# Antibody Fv design against ZapA

The target was cell division protein ZapA from Bacteria division WOR-3.

Target sequence: METFVIKVLDREYSVRADSDSGHVLRIARIVDKKMRQIDRKFSHGSTARTAVLACMNLVDEYLKESKENTDWATRRIGTLIEKLDSVL

Starting Fv, numbered sequentially along each chain: VH: EVKLVESGGDLVKPGGSLKLSCAASGFTFSDHDMSWVRQTPDKRLEWVATIGDKGDLTYYPDSVKGRFTISRDNAKNTLYLQMSSLKSEDTAMYYCARLAGHSDDFLDYWGQGTTVTVSS VL: DIELTQSPSSLTVTAGEKVTMSCKSSQSLDGLFSGDNEPTWYQQKPGQPPKLLIYWVDERASGVPDRFTGSGSGRDFTLTISSVQAEDLAVYYCQNEDNGRLTFGAGTKLELK

This is the structural model for those sequences.
């Protein structure tokens, strides 16, 4: 467990994590980029609203990637099942 | 006035090493991520390395990973690129460039460049 | 990695003409709420380093004349020069950033008759 200082929308945060510093800092940069994108487009909103929308964007990206990975795995498993059926 | 001045470009043999420097002035150097971008003889631009404003986070493309090391000295307002195991495809004009803030995605100021030539 | 394809590779036009050039990405650059953060356009005049021209698809950098306009969405982006001037002779590059990695298009060379 180590303390890291991250910067998001020009504010510093102290966080504790049991991951390497490179990983924590890369995550912080992704979050900061997303928040800046939302903040630029919706400059009238609060930081909390900006964070919620950034989280929704990140979750959307994750769910789309998970679906693609699941679809790929399902097709590959189906191919293997067909091969097994042809031998048995 | 933002200024970036590269130096250290030279003619080197394949397998050789070279260290480039970039002197920064006219802005708070420690507030900005910095990048090296090279321009090959065919005029293509290739990103080479990026370093975070505190020097604690670095990024490289696969083409130079393990051979090039980006570093910075915020006390001296200087960016560095240590190059080793140089190949002919590393021949290029090397630019020092500033990212607009540590999480921005574009290079708002570029230096004049320094030429690296790798040949027998 | 996202690839950027610029077309045409070169253009020759007369001063005063309208010029449009294309940058196509291999993947959509749209997000659910934030959409328009890529690409960036750079201008490189002969013998000079690249210079920031347009960022976030359509935002002009400081000092860039109104005749330069960026546009597009999804995978298809354009740079338009409404009335080309002699000083616009340059190569124009588009650029994308993805998780700290920068990618450049091959460039479009603008020449004047």
């Amino acid at each position: 467990m180590e303390t890291f200082v991250i910067k998001v929308l020009d504010r510093e945060y102290s966080v504790r994590a049991d991951s390497d510093s490179g990983h924590v800092l890369r995550i912080a940069r992704i979050v900061d980029k997303k928040m800046r994108q939302i903040d630029r487009k919706f400059s009238h909103g609060s930081t909390a609203r900006t964070a919620v929308l950034a989280c929704m964007n990140l979750v959307d990206e994750y769910l789309k990637e998970s679906k693609e990975n699941t679809d790929w795995a399902t097709r590959r498993i189906g191919t293997l099942i067909e091969k097994l059926d042809s031998v048995l | 006035e933002v200024k970036l001045v590269e130096s250290g470009g030279d003619l080197v043999k394949p397998g050789g090493s070279l260290k480039l420097s970039c002197a920064a002035s006219g802005f708070t150097f420690s507030d900005h991520d910095m990048s090296w971008v090279r321009q090959t003889p065919d005029k293509r631009l290739e990103w080479v390395a990026t370093i975070g404003d505190k020097g604690d986070l670095t990024y490289y493309p696969d083409s130079v990973k393990g051979r090039f090391t980006i570093s910075r000295d915020n006390a001296k307002n200087t960016l560095y690129l240590q190059m080793s195991s140089l190949k002919s495809e590393d021949t290029a004009m090397y630019y020092c460039a500033r990212l607009a803030g540590h999480s921005d995605d574009f290079l708002d100021y570029w230096g004049q460049g320094t030429t690296v030539t790798v040949s027998s | 990695d996202i690839e950027l394809t610029q077309s045409p590779s070169s253009l020759t036009v007369t001063a005063g003409e309208k010029v449009t050039m294309s940058c196509k990405s291999s993947q959509s650059l749209d997000g659910l709420f934030s959409g328009d953060n890529e690409p960036t356009w750079y201008q490189q005049k002969p013998g000079q380093p690249p210079k920031l021209l347009i960022y976030w698809v359509d935002e002009r950098a400081s000092g860039v004349p109104d005749r330069f306009t960026g546009s597009g969405s999804g995978r298809d982006f354009t740079l338009t020069i409404s009335s080309v001037q002699a000083e616009d002779l340059a190569v124009y590059y588009c650029q994308n950033e993805d998780n700290g990695r920068l990618t450049f298009g091959a460039g479009t060379k603008l020449e004047l008759k």

All structures and outcomes here came from computer prediction, and none was measured in an assay.

## The heavy-chain loops

Predicted binding fell after the heavy-chain edits G52W and H102D. In the parent, here the starting design, heavy-chain Gly52 in CDR-H2 only grazed target Arg29. Heavy-chain His102 in CDR-H3 packed against target Lys7 and Arg29, with a backbone hydrogen bond to the latter. The variant could not be placed confidently. Tryptophan may have been too bulky, or aspartate may have lost the ring's packing, but the effects could not be separated.

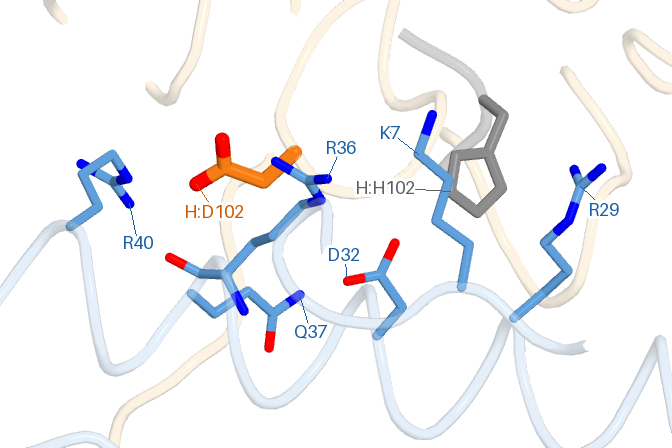
Heavy-chain H102D laid onto the parent's pose near target Lys7, Arg29 and Asp32, with the old side chain gray, the new one orange and target residues blue. In every panel, a dashed line is a polar contact in that particular model; the text goes by what most predictions agree on, which may be fewer bonds.

By the model's reckoning, the heavy-chain S103Y variant was a weaker binder than the parent. The serine had rested against target Asp32 and hydrogen-bonded to it. No reliable pose emerged with tyrosine, whose hydroxyl sits at the end of a large ring and may have been unable to make the same close contact.

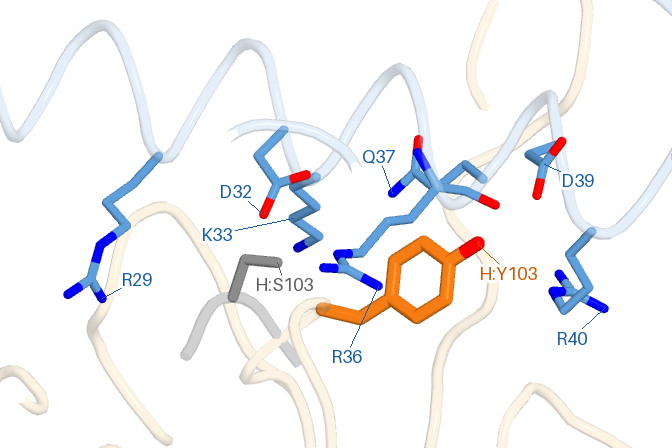
Heavy-chain S103Y laid onto the parent's pose near target Arg29, Asp32, Lys33 and Arg36.

## CDR-L1 and other contact loops

Our model suggested that light-chain L32P with E97D hindered recognition of the target. Light-chain Leu32 in CDR-L1 had packed against target Asp60, while light-chain Glu97 in CDR-L3 held target Lys33 through a salt bridge and a backbone hydrogen bond. The variant's pose was uncertain. Proline restricts the backbone and aspartate has less reach than glutamate, so either could have been responsible.

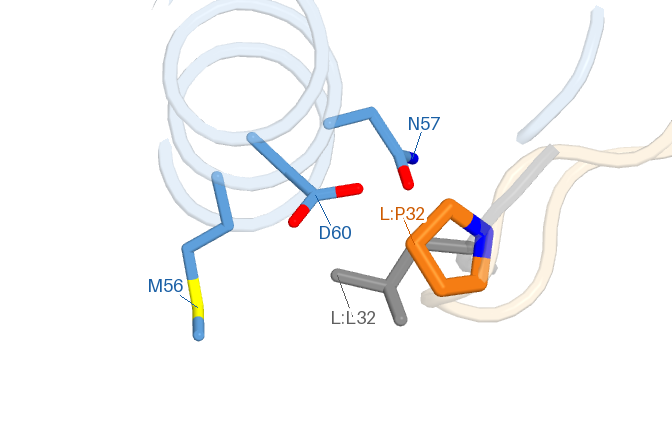
Light-chain L32P near target Met56, Asn57 and Asp60.

After heavy-chain Y59I and light-chain S34T, computed binding was reduced. The tyrosine, in CDR-H2, had lain against target Arg26, and the serine, in CDR-L1, against target Gln37. Both replacements branch close to the backbone and might have crowded their sites, but without a dependable pose neither could be singled out.

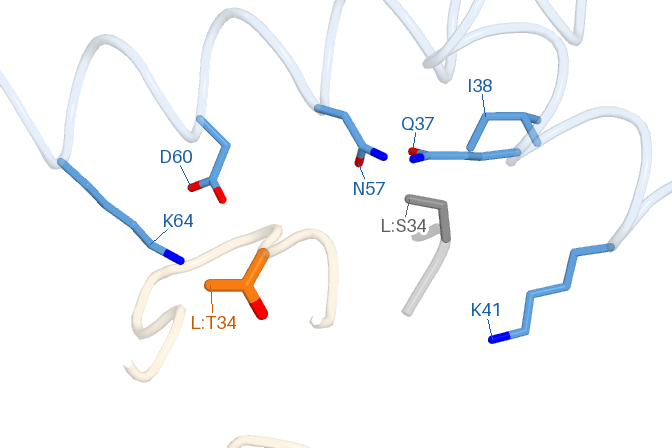
Light-chain S34T laid onto the parent's pose near target Gln37, Ile38 and Asn57.

The model rated the light-chain F33Y variant a weaker binder than the parent and found no convincing pose for it. The phenylalanine had packed against target Leu53, Met56 and Asn57, with a backbone hydrogen bond to Asn57. Tyrosine adds only a hydroxyl, which suggested that this largely nonpolar patch lacked room or a partner for one.

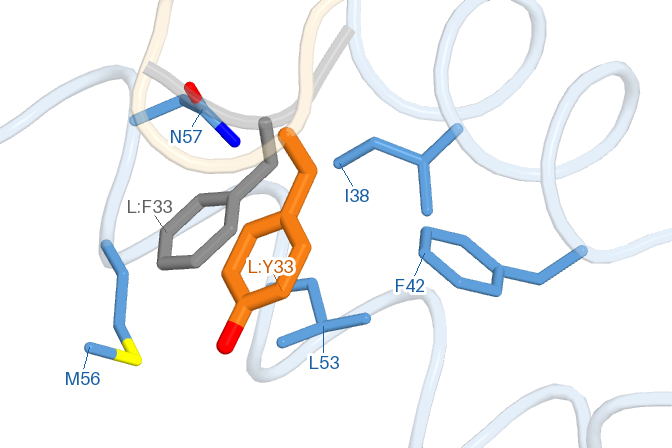
Light-chain F33Y near target Leu53, Met56 and Asn57.

Light-chain L32F with N37E was predicted to hinder recognition. The leucine had contacted target Asp60, and the asparagine had packed against target Gln37 and hydrogen-bonded to target Arg40. Glutamate could in principle pair with that arginine, but the variant had no trustworthy pose, and the roles of the added charge and the larger ring stayed unresolved. The starting design remained the parent.

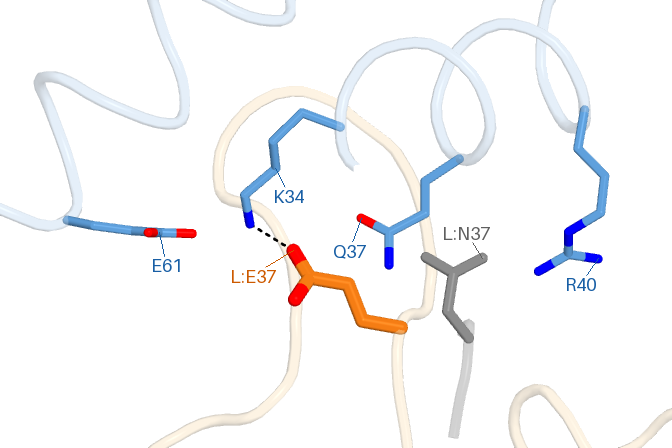
Light-chain N37E near target Gln37 and Arg40.

## The loops along the target's helices

Predicted binding improved after heavy-chain L57I and light-chain D36G. The isoleucine kept the leucine's packing against target Leu25, Arg26 and Arg29, though not Gly22. In CDR-L1, the aspartate had only brushed target Lys41, whereas the glycine made a backbone hydrogen bond to target Arg40. Heavy-chain Asp105 also gained a salt bridge with target Lys33, and light-chain Leu32 a backbone hydrogen bond to target Asn57.

Glycine may have let CDR-L1 settle closer, although neither edit was tested alone. Both were carried forward in the new parent.

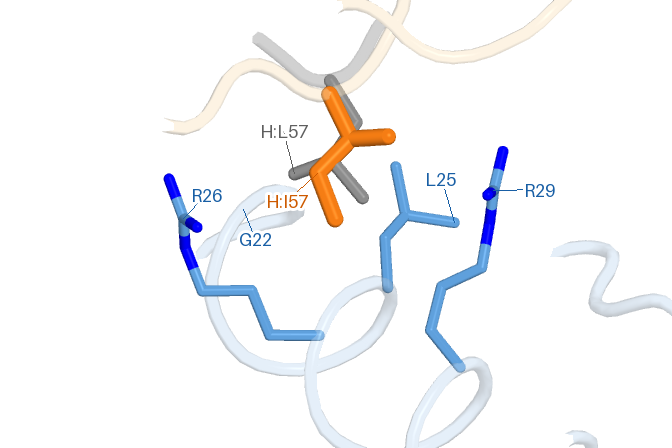
Heavy-chain L57I near target Gly22, Leu25, Arg26 and Arg29.

By the model's reckoning, the heavy-chain D104N variant was a far weaker binder than the parent, and it could not be positioned with confidence. Contacts did not explain this, since the aspartate had no stable partner on the target. Its negative charge may have complemented the basic helical face or helped to shape CDR-H3.

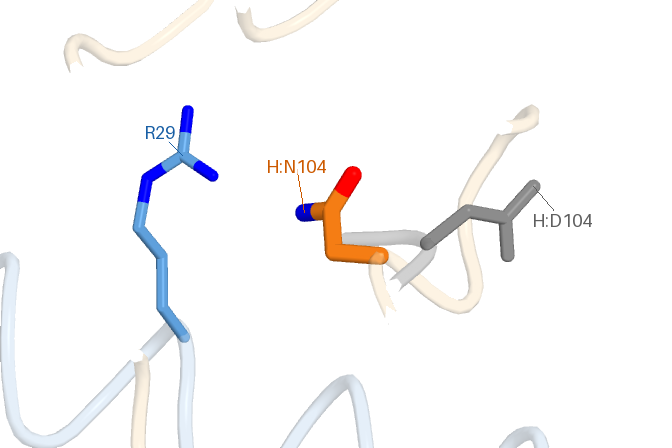
Heavy-chain D104N near target Arg29.

Our model suggested that light-chain G31N had little effect on recognition. The glycine had scarcely met target Asn57. Asparagine packed against that residue and hydrogen-bonded to target Lys34 and Gln37, while light-chain Ser34 gained packing against target Ile38. The new bonds may only have repaid the cost of displacing water from polar groups. The edit was not kept.

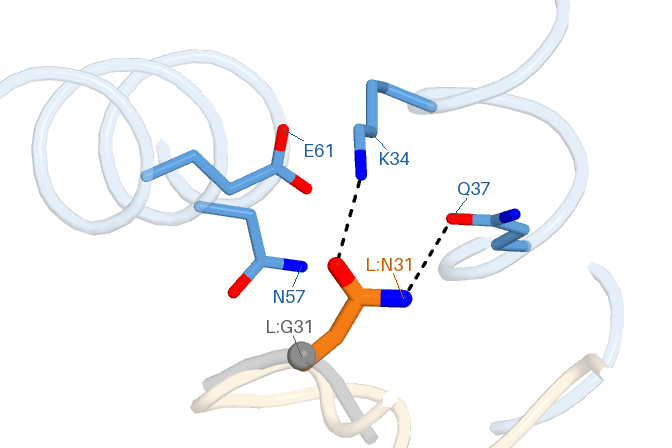
Light-chain G31N near target Lys34, Gln37 and Asn57.

Computed binding rose after light-chain S34G. In this parent, the serine packed against target Gln37 and hydrogen-bonded to target Asn57. Glycine gave up the packing and bonded to Asn57 through the backbone, and heavy-chain Ser103 gained a backbone hydrogen bond to target Lys33. Removing the side chain plausibly allowed a closer fit, consistent with the earlier decline of the paired variant that carried threonine here. This variant became the parent.

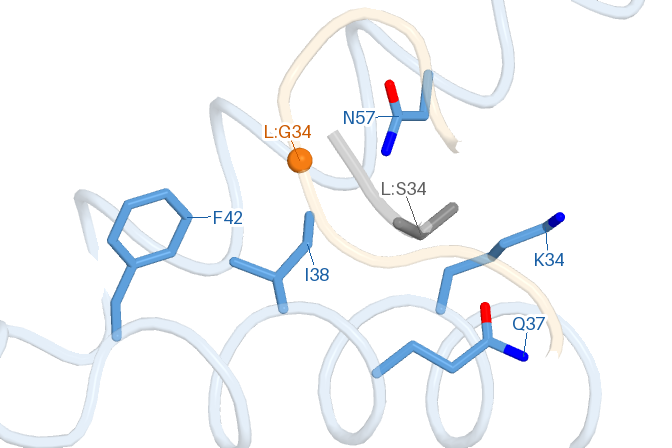
Light-chain S34G near target Gln37, Ile38 and Asn57.

The model judged the light-chain V57T variant about as good a binder as the parent. Neither side chain at this CDR-L2 position made lasting contact with the target, and the two are similar in shape. Heavy-chain His102 gained a hydrogen bond to target Arg29 and light-chain Glu38 a salt bridge with target Lys41, without evident benefit. The parent was retained.

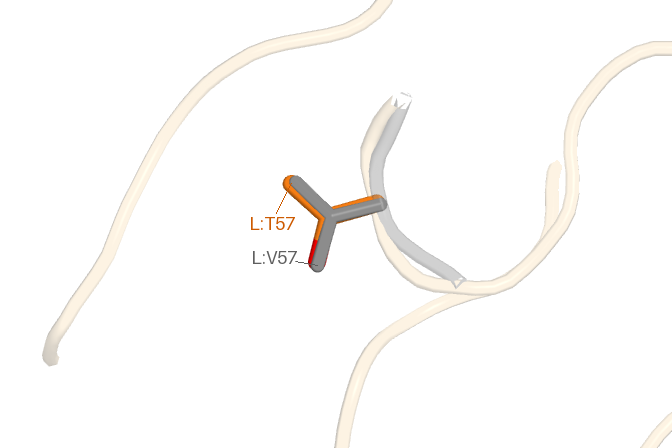
Light-chain V57T, with no target residue close enough to be drawn.

## CDR-H3 beside target Asp32

Our model suggested that heavy-chain S103N enhanced recognition of the target. Asparagine kept the serine's hydrogen bond to target Asp32 and backbone bond to target Lys33. It no longer packed against Asp32, but it lay against target Arg29, bonded to that residue's backbone and added a backbone hydrogen bond to target Arg36. Next door, heavy-chain His102 gained packing against target Lys7 and hydrogen bonds to Arg29 and Arg36.

A compact amide that both donates and accepts hydrogen bonds seemed well suited to this mix of charges. The edit was carried forward.

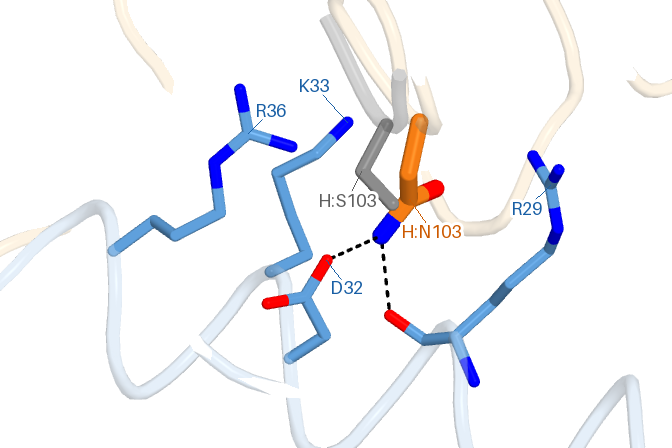
Heavy-chain S103N near target Arg29, Asp32, Lys33 and Arg36.

Predicted binding dropped after heavy-chain N103R. Arginine formed a salt bridge with target Asp32 and reached the backbone of target Lys7, but it lost the asparagine's bonds to target Lys33 and Arg36 and put a positive charge beside target Arg29. Heavy-chain His102 lost its Lys7 packing and Arg29 hydrogen bond. Heavy-chain Asp104 lost a salt bridge that it made with Arg36 in this parent, although heavy-chain Asp105 gained one with Lys33.

Repulsion and bulk probably outweighed the new charge pairs, and bulk would also account for the earlier tyrosine result. Asparagine stayed.

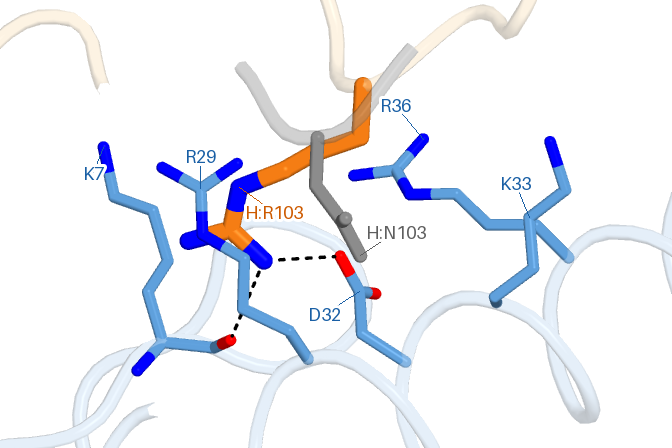
Heavy-chain N103R near target Lys7, Arg29, Asp32, Lys33 and Arg36.

## CDR-L3 and CDR-H2 near target Ile30 and Arg29

By the model's reckoning, the light-chain N99L variant bound about as well as the parent. Both side chains packed against target Ile30, and light-chain Gly36 lost a backbone hydrogen bond to target Gln37 in the variant. Leucine is the more natural partner for isoleucine, but the contact may have been too exposed to reward it. The edit was not adopted.

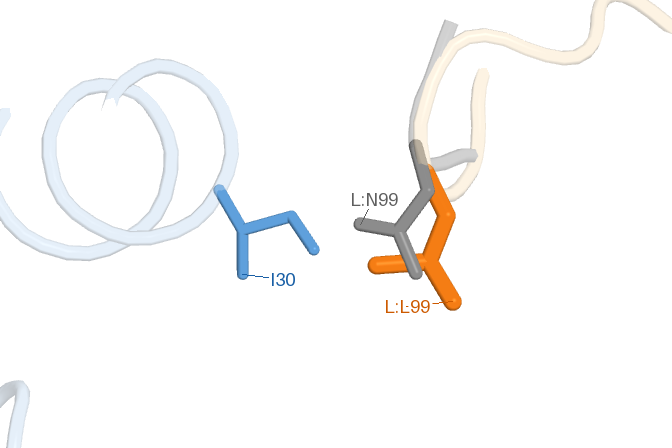
Light-chain N99L beside target Ile30.

Heavy-chain Y59F was predicted to leave recognition essentially unchanged. In this parent the tyrosine made only glancing contact with target Arg26 and Arg29, while phenylalanine packed against Arg29. The hydroxyl therefore appeared dispensable, and the parent was kept.

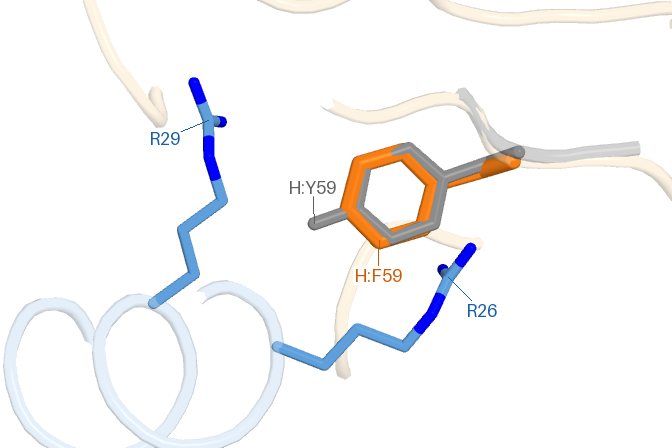
Heavy-chain Y59F near target Arg26 and Arg29.

## The complex and the target's preferences

The best design carried heavy-chain L57I and S103N with light-chain S34G and D36G. It had a confidently modelled interface and was predicted to bind far better than the starting design.

Final sequence: VH: EVKLVESGGDLVKPGGSLKLSCAASGFTFSDHDMSWVRQTPDKRLEWVATIGDKGDITYYPDSVKGRFTISRDNAKNTLYLQMSSLKSEDTAMYYCARLAGHNDDFLDYWGQGTTVTVSS VL: DIELTQSPSSLTVTAGEKVTMSCKSSQSLDGLFGGGNEPTWYQQKPGQPPKLLIYWVDERASGVPDRFTGSGSGRDFTLTISSVQAEDLAVYYCQNEDNGRLTFGAGTKLELK

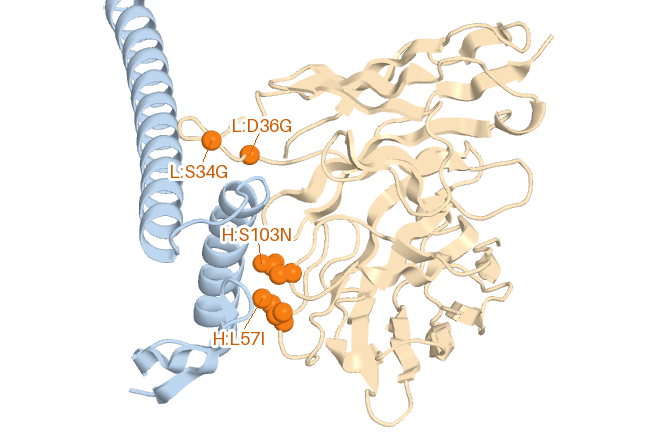
The whole final complex, with the target pale blue, the binder pale orange and side chains that differ from the start as orange spheres.

The predictions favored acidic partners for ZapA's basic helical face. Heavy-chain Asp33 and Asp53 paired with target Arg29, heavy-chain Asp104 with Arg36, light-chain Glu97 with Lys33 and light-chain Glu38 with Arg40. Within this charged region, a small, neutral hydrogen-bonding residue suited heavy-chain position 103, with asparagine the best of those tried.

The favored packing came from heavy-chain Ile57 against target Leu25, Arg26 and Arg29, heavy-chain His102 against target Lys7, and light-chain Phe33 against target Met56 and Asn57. CDR-L1 did best with glycine at light-chain positions 34 and 36, bonding through its backbone to target Asn57 and Gln37, though glycine 36 was only introduced alongside another edit.

The predictions argued most strongly against neutralizing heavy-chain Asp104. They also disfavored bulky or positive side chains at heavy-chain position 103 and a hydroxyl on light-chain Phe33. Extra contacts alone, as at light-chain position 31, did not ensure better predicted binding.